# A minibinder interface with a Halomonadaceae integrating conjugative element protein

The starting design is a 64-residue minibinder that lays a short strand, a loop and two helices against an integrating conjugative element protein from Halomonadaceae. All structures and outcomes here are computed rather than measured, and real binding may differ.

Target sequence: MERHHPRRWLAAFGLCACLVGPALAEPAIEVFTTAGEPAVNVPSGVAVIELDAPGRLDAELSQDLPADPDVAAALMRERMSTPEWQETADRYADSYLGLARAWQLGLEKVPAVVIDGRYVIYGQPDVAEALREAERLMGQEGRR

Starting binder sequence: LKVYDNGDDDPGTMTFRDVVLALRDAYLNFVALMAVVGTERQRRFAQYLKEILDRVEAEHRADQ

The two are predicted to dock like this:
């Protein structure tokens, strides 16, 4: 299986998951959206992922590429050697990583607010409200 | 996952399958690009994404 690579990609968020002991103090919140319905009222420290961002980046990368695949590859190889492309490539890869995460979680739809990888609130793009709803519902279940 | 669903209260809701299918061409372009010019890490990630796309497309066809 090829699972060891996605973990390095999350390292930009300070991901050494096996060393994050403070998870006991705050839940890990992941928000999955699209540009057509962006997240609002997002608390600080909450990861927000636009699942459709790769399409916009693909349009930028595909601009003016020649039809000959060998020529296109040579042009892209040259572009990939510049500092500007590296930043773009990182954003491009990061945008796809969220899709992989949503797949691993088994998400059915967006917007989705995921708590501790165990709970999901669908259909509430207001993240603060989704978290308040989650707190009320988890309190009702007697979980504490 | 334990699900709390606001149902159809949100008209902007999209299924994950529809999001992935809308990105099909971008997926394929990314995979093709990484196969030619990508690092080993980028090629492996692109292959993983391709597996997701293939499964989503297979599920979509099965539901037609």
């Amino acid at each position: 299986m090829e699972r060891h690579h996605p973990r390095r990609w999350l390292a930009a968020f300070g991901l050494c998951a096996c060393l994050v002991g403070p998870a006991l103090a705050e839940p890990a919140i992941e928000v999955f959206t699209t540009a057509g319905e962006p997240a609002v009222n997002v608390p600080s420290g909450v990861a927000v992922i636009e699942l459709d961002a790769p399409g916009r980046l693909d349009a930028e990368l595909s601009q003016d590429l020649p039809a000959d695949p060998d020529v296109a590859a040579a042009l892209m190889r040259e572009r990939m050697s510049t500092p500007e492309w590296q930043e773009t490539a990182d954003r491009y890869a990061d945008s796809y990583l969220g899709l992989a995460r949503a797949w691993q979680l088994g998400l059915e739809k967006v917007p989705a607010v995921v708590i501790d990888g165990r709970y999901v609130i669908y259909g509430q793009p207001d993240v603060a409200e989704a978290l308040r709803e989650a707190e009320r519902l988890m309190g009702q279940e007697g979980r504490r | 996952l334990k699900v709390y669903d606001n149902g159809d209260d949100d008209p902007g809701t999209m299924t994950f399958r529809d999001v992935v299918l809308a990105l099909r061409d971008a997926y394929l372009n990314f995979v093709a690009l990484m196969a030619v010019v990508g690092t080993e890490r980028q090629r492996r990630f692109a292959q993983y994404l391709k597996e997701i796309l293939d499964r989503v497309e297979a599920e979509h066809r099965a539901d037609q």

The binder's strand pairs with the backbone of target R118, V120 and Y122, and its loop crosses target K109 and V110. On the first helix, binder F16 sits among target L51, L99, A102 and W103, while binder F30 lies against target Y92 and Y96. The second helix covers target Y96, L97, A100 and W103.

Each variant is made from, and compared with, the working design, meaning the best design so far. Residues belong to the binder unless marked as the target's.

## The helical face and its neighbours

The variant combining K2->R, F30->E and L49->M scores below the starting design. On the strand, R2 keeps the salt bridge to target E141, and on the second helix M49 adds contact with target L99. E30 forms a hydrogen bond to target Y96, but the backbones of binder A26 and Y27 lose theirs to that residue. A carboxylate may suit this aromatic surface poorly, although the edits cannot be separated.

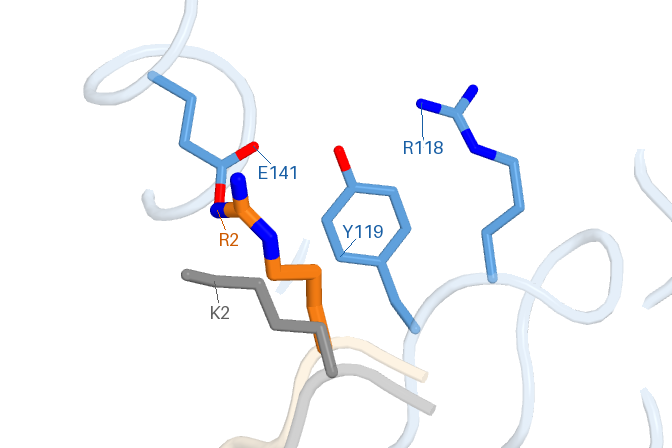
K2->R beside target R118, Y119 and E141, with the old side chain gray, the new one orange and target residues blue. These views use one predicted model apiece and draw its polar contacts as dashes; the discussion ignores those that don't recur across predictions.

Together, the helix edits V36->K, R44->L and Y48->V are predicted to impair binding. K36 only grazes target A73 and R77, and position 44 makes no lasting contact before or after. The shorter V48 no longer reaches target A100, a plausible cost, and the backbone hydrogen bonds to target Y96 again disappear.

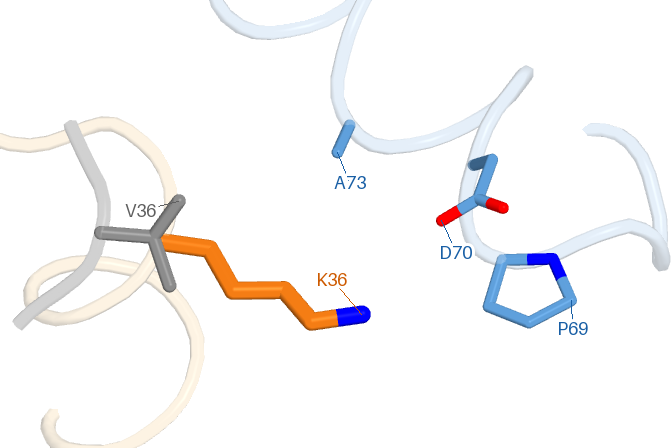
V36->K with target P69, D70 and A73.

With F16->H alone, the modelled interaction gets much weaker. The variant cannot be placed reliably on the target, so its contacts are unknown. The smaller, more polar histidine is probably a poor substitute in the hydrophobic pocket that phenylalanine fills.

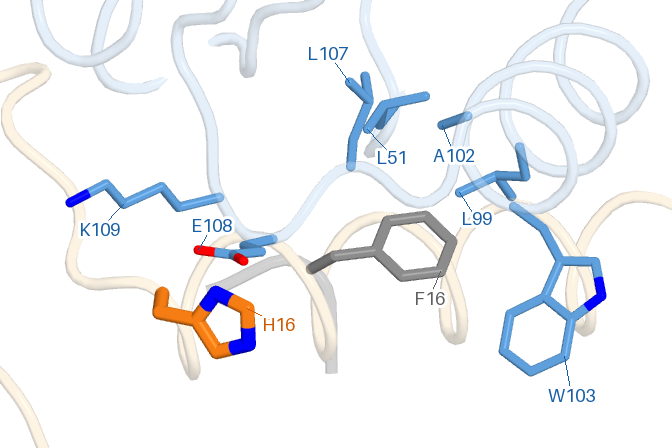
F16->H, laid onto the earlier design's pose, among target L51, L99, A102 and W103.

The variant with M14->I and L49->I outperforms the starting design in silico and becomes the working design. In the loop, I14 keeps the backbone hydrogen bond to target V110 and now also rests against that residue. I49 retains contact with target Y96 and extends to target A100. Either added nonpolar contact could explain the gain.

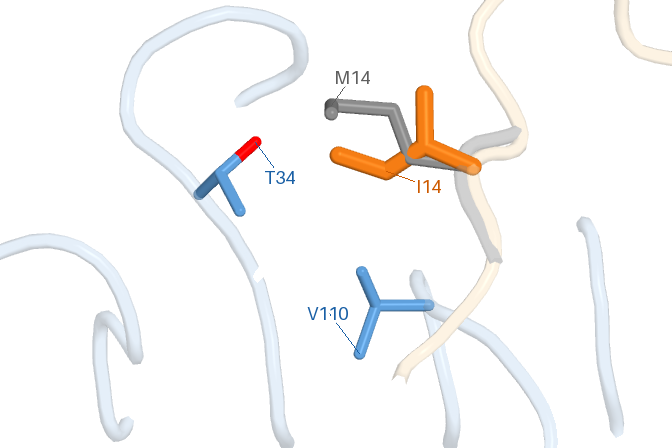
M14->I next to target T34 and V110.

## The strand, the loop and the pocket at target W103

Pairing V3->I with Y48->K is expected to hurt. I3 touches target V120 and Y122 just as valine does. K48 gives up the tyrosine's contact with target A100, and binder F45 loses it too, which suggests poorer coverage of this nonpolar patch.

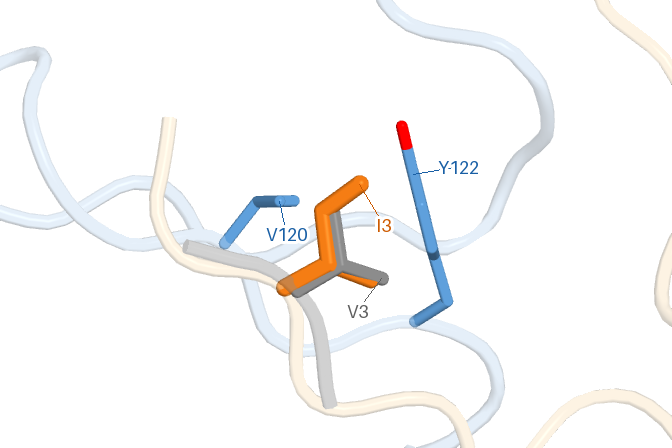
V3->I against target V120 and Y122.

A variant carrying K2->D, F16->V and V19->M scores far below the working design. D2 brings a negative charge close to target E141, while M19 keeps the contact with target L51. V16 holds its backbone hydrogen bond to target E108 but leaves target L51, L99, A102 and W103. The vacated pocket and charge repulsion are both likely contributors.

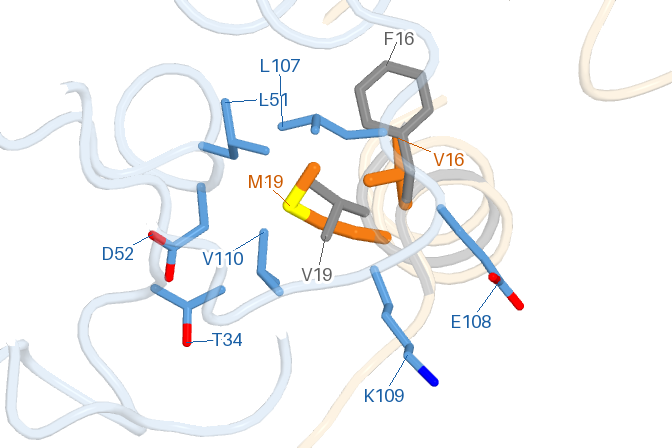
F16->V and V19->M near target L51, L107, E108 and K109.

When Y4->R, F16->Y and Q47->R enter together, the modelled interaction gets stronger, and all three are carried forward. R4 preserves the strand pairing and trades packing against target E133 and L137 for a salt bridge to that glutamate. Y16 keeps a ring in the pocket and adds a hydrogen bond to the backbone of target L99. R47, on the second helix, makes no lasting contact, so the other two edits are the likelier contributors.

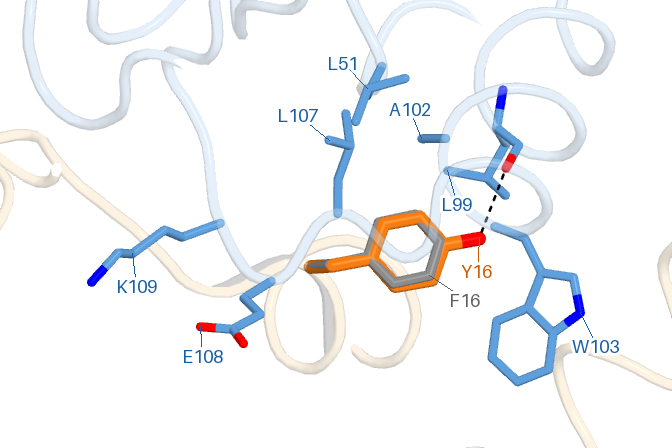
F16->Y among target L51, L99, A102 and W103.

The combination of R4->M, I14->H and V36->N underperforms this new working design in silico. M4 spreads over target Y119, A134, L137 and M138 but lacks the salt bridge, and binder positions 4 and 6 lose their backbone pairing with target Y122. H14 no longer packs against target V110, and N36 loses the valine's contact with target M80. The added hydrophobic contact apparently does not offset these losses.

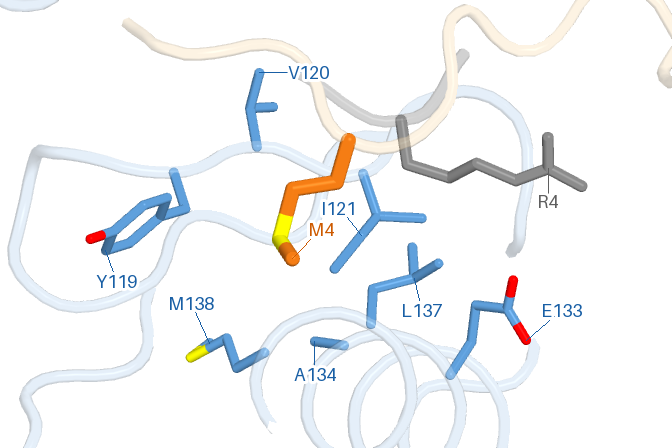
R4->M with target Y119, I121, E133, L137 and M138.

On its own, I14->P is predicted to impair binding. Proline retains the backbone hydrogen bond to target V110 but not the packing, and binder D10 and T13 lose contact with target G123 and K109, respectively. Its rigid ring may reshape the loop.

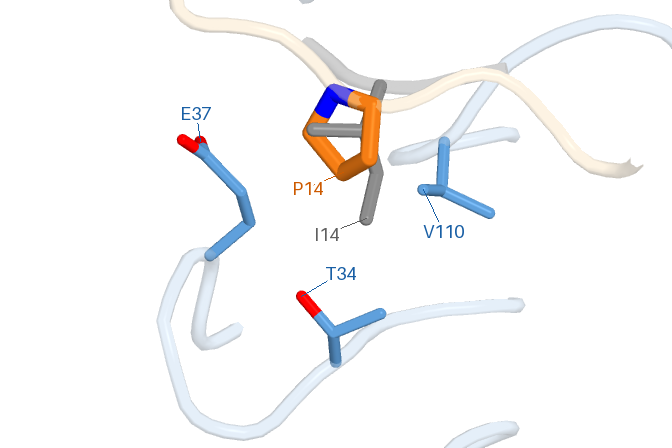
I14->P near target T34, E37 and V110.

Combining R4->M with Y16->F is expected to hurt. M4 again comes with loss of the pairing at target Y122 and of the salt bridges to target E133 and K109. F16 still fills the pocket but has no hydroxyl to offer the backbone of target L99. Either edit could be responsible.

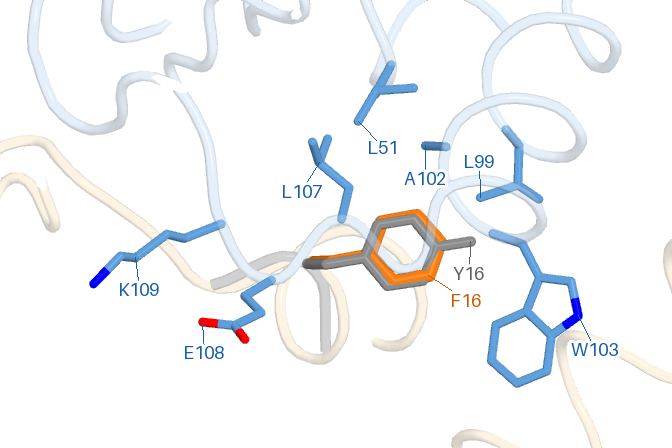
Y16->F among target L51, L99, A102 and W103.

## The surface around target Y96, with the strand and loop

The variant with K2->Y and A26->E scores about level with the working design, which stays unchanged. Y2 preserves the strand pairing and the contact with target Y119. On the first helix, E26 approaches the like charge of target D58, but it adds contact with target G55 and keeps its backbone hydrogen bonds to target Y92 and Y96. The effects may be small or may cancel.

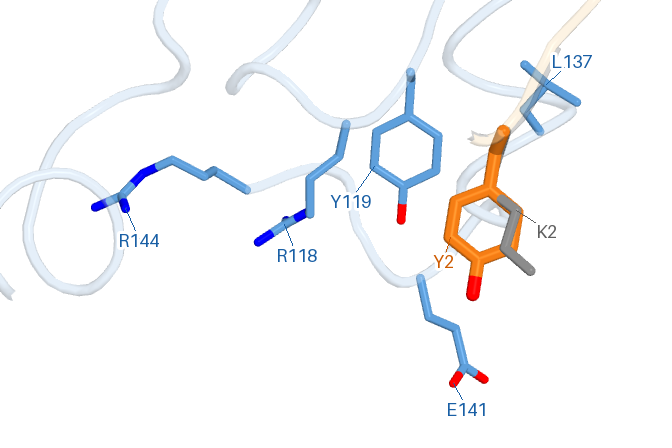
K2->Y beside target R118, Y119 and E141.

The single edit A26->I is predicted to impair binding severely. Isoleucine adds contact with target P54 and G55, yet its backbone loses the hydrogen bonds to target Y92 and Y96, and binder Y27 loses its bond to the latter. The distant R4 salt bridge also disappears. Since glutamate appears tolerated here, branching close to the backbone is a likelier problem than size alone.

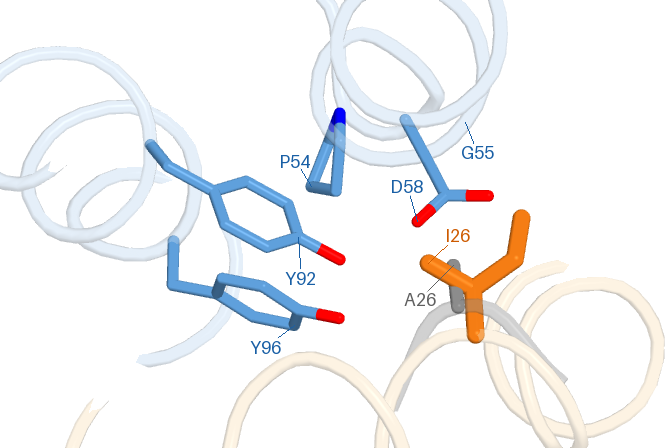
A26->I among target P54, G55, D58, Y92 and Y96.

With R4->V and F45->I, the modelled interaction gets weaker. V4 maintains the strand pairing but cannot form a salt bridge to target E133. On the second helix, I45 touches target A93 and L97 but loses the phenylalanine's reach to target Y96 and A100. New salt bridges from binder R41 to target D90 and D94 evidently do not compensate.

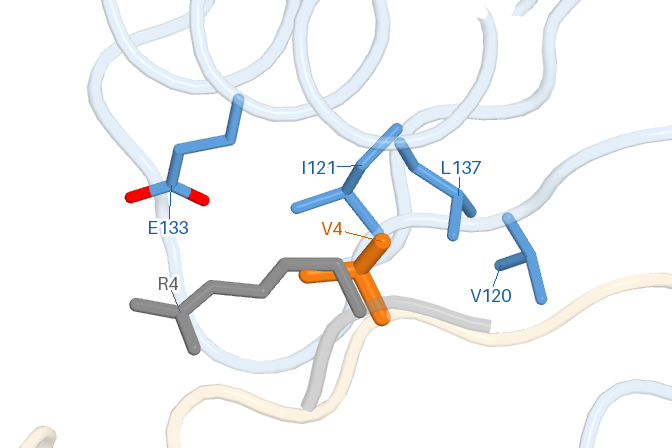
R4->V with target V120, I121, E133 and L137.

The variant combining F30->E, L33->A and Y48->F underperforms by a wide margin in silico. It has no dependable predicted placement, so only the earlier contacts offer clues. In the working design, F30 and L33 together cover target W85, Y92, A93 and Y96. Charging one and shortening the other probably matters more than removing the hydroxyl at position 48.

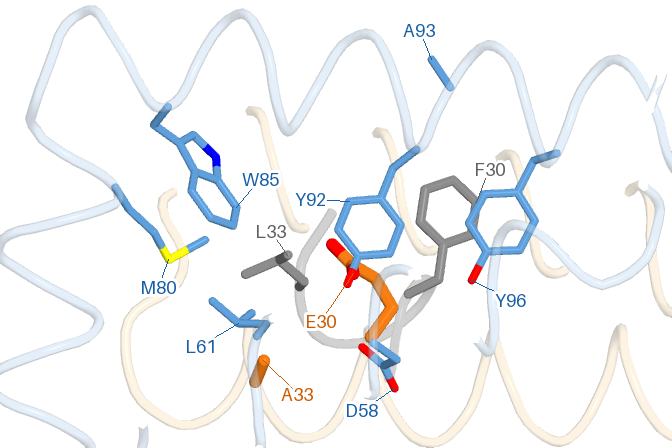
F30->E and L33->A with target W85, Y92, A93 and Y96.

T13->V together with Y16->F scores below the working design. In the loop, V13 touches target K109 as threonine does. F16 lacks the hydrogen bond to target L99, binder L23 loses contact with that residue, and the R4 salt bridge is absent. This fits a preference for tyrosine at position 16 without isolating it.

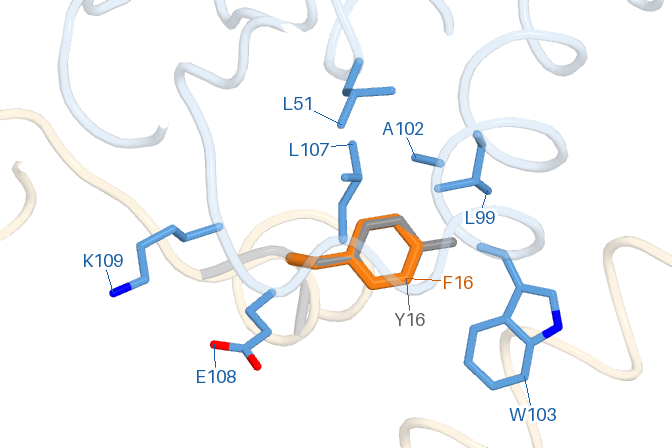
Y16->F with target L99, W103 and E108.

The edits N6->L and M34->W are expected to hurt substantially. Just past the strand, L6 keeps its backbone pairing but loses the asparagine's hydrogen bonds to target E133 and the backbone of target Y122. W34, on the first helix, touches target A89 as methionine does, while binder A26 loses its bond to target Y96. Both the missing amide and the added bulk may contribute.

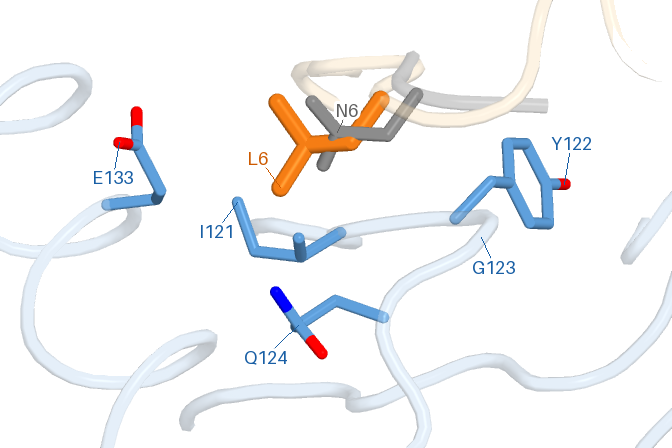
N6->L beside target I121, Y122, Q124 and E133.

By itself, Y27->I is predicted to improve binding, and it is carried forward. In the middle of the first helix, both residues lie against target Y96 and hydrogen-bond to it through the backbone. The contacts do not explain the gain.

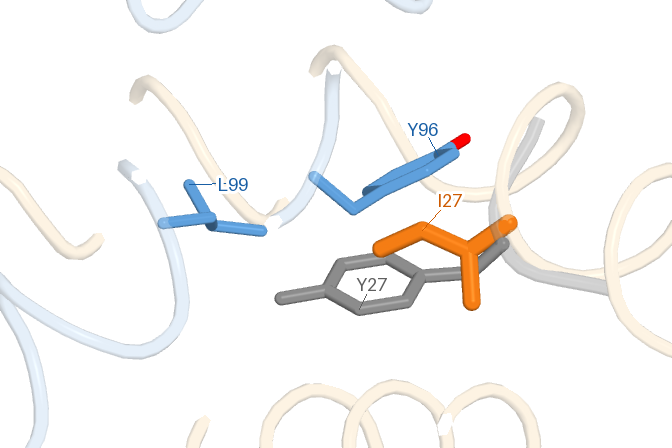
Y27->I next to target Y96 and L99.

## The whole interface

The best design carries Y4->R, M14->I, F16->Y, Y27->I, Q47->R and L49->I, and it scores far above the start, with a confidently predicted interface.

Final binder sequence: LKVRDNGDDDPGTITYRDVVLALRDAILNFVALMAVVGTERQRRFARYIKEILDRVEAEHRADQ

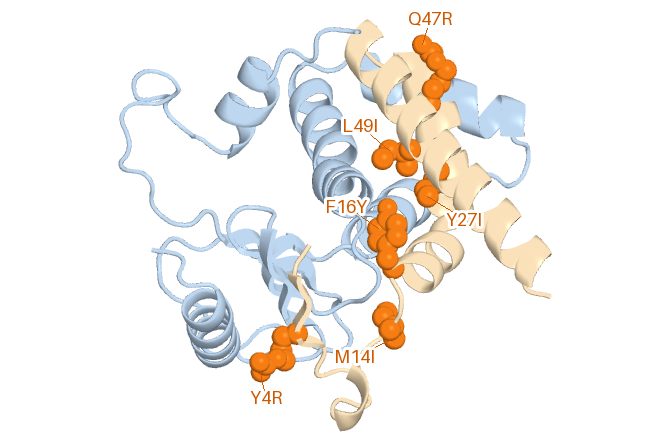
The final complex, with the target pale blue, the binder pale orange and side chains that differ from the start as orange spheres.

Along the target's strand, the predictions favor intact backbone pairing through target Y122, with asparagine at binder position 6 supplying further hydrogen bonds. They lean toward arginine at position 4, although it is never edited alone and its salt bridge to target E133 is absent from the final model. In the loop, they favor isoleucine at position 14 against target V110.

On the helices, the predictions favor a large aromatic side chain at position 16, probably tyrosine, whose hydroxyl can reach the backbone of target L99. Alanine at 26 and isoleucine at 27 suit the close approach to target Y96. Hydrophobic or aromatic residues at 30, 33, 45, 48 and 49 cover the target surface from W85 to A100, though the support for these comes from combined edits.

The clearest predicted liabilities are histidine at 16, isoleucine at 26 and proline at 14. Combined edits also argue against valine at 16, glutamate at 30, methionine at 4, leucine at 6 and aspartate at 2, and against side chains at 45 or 48 that lose contact with target A100.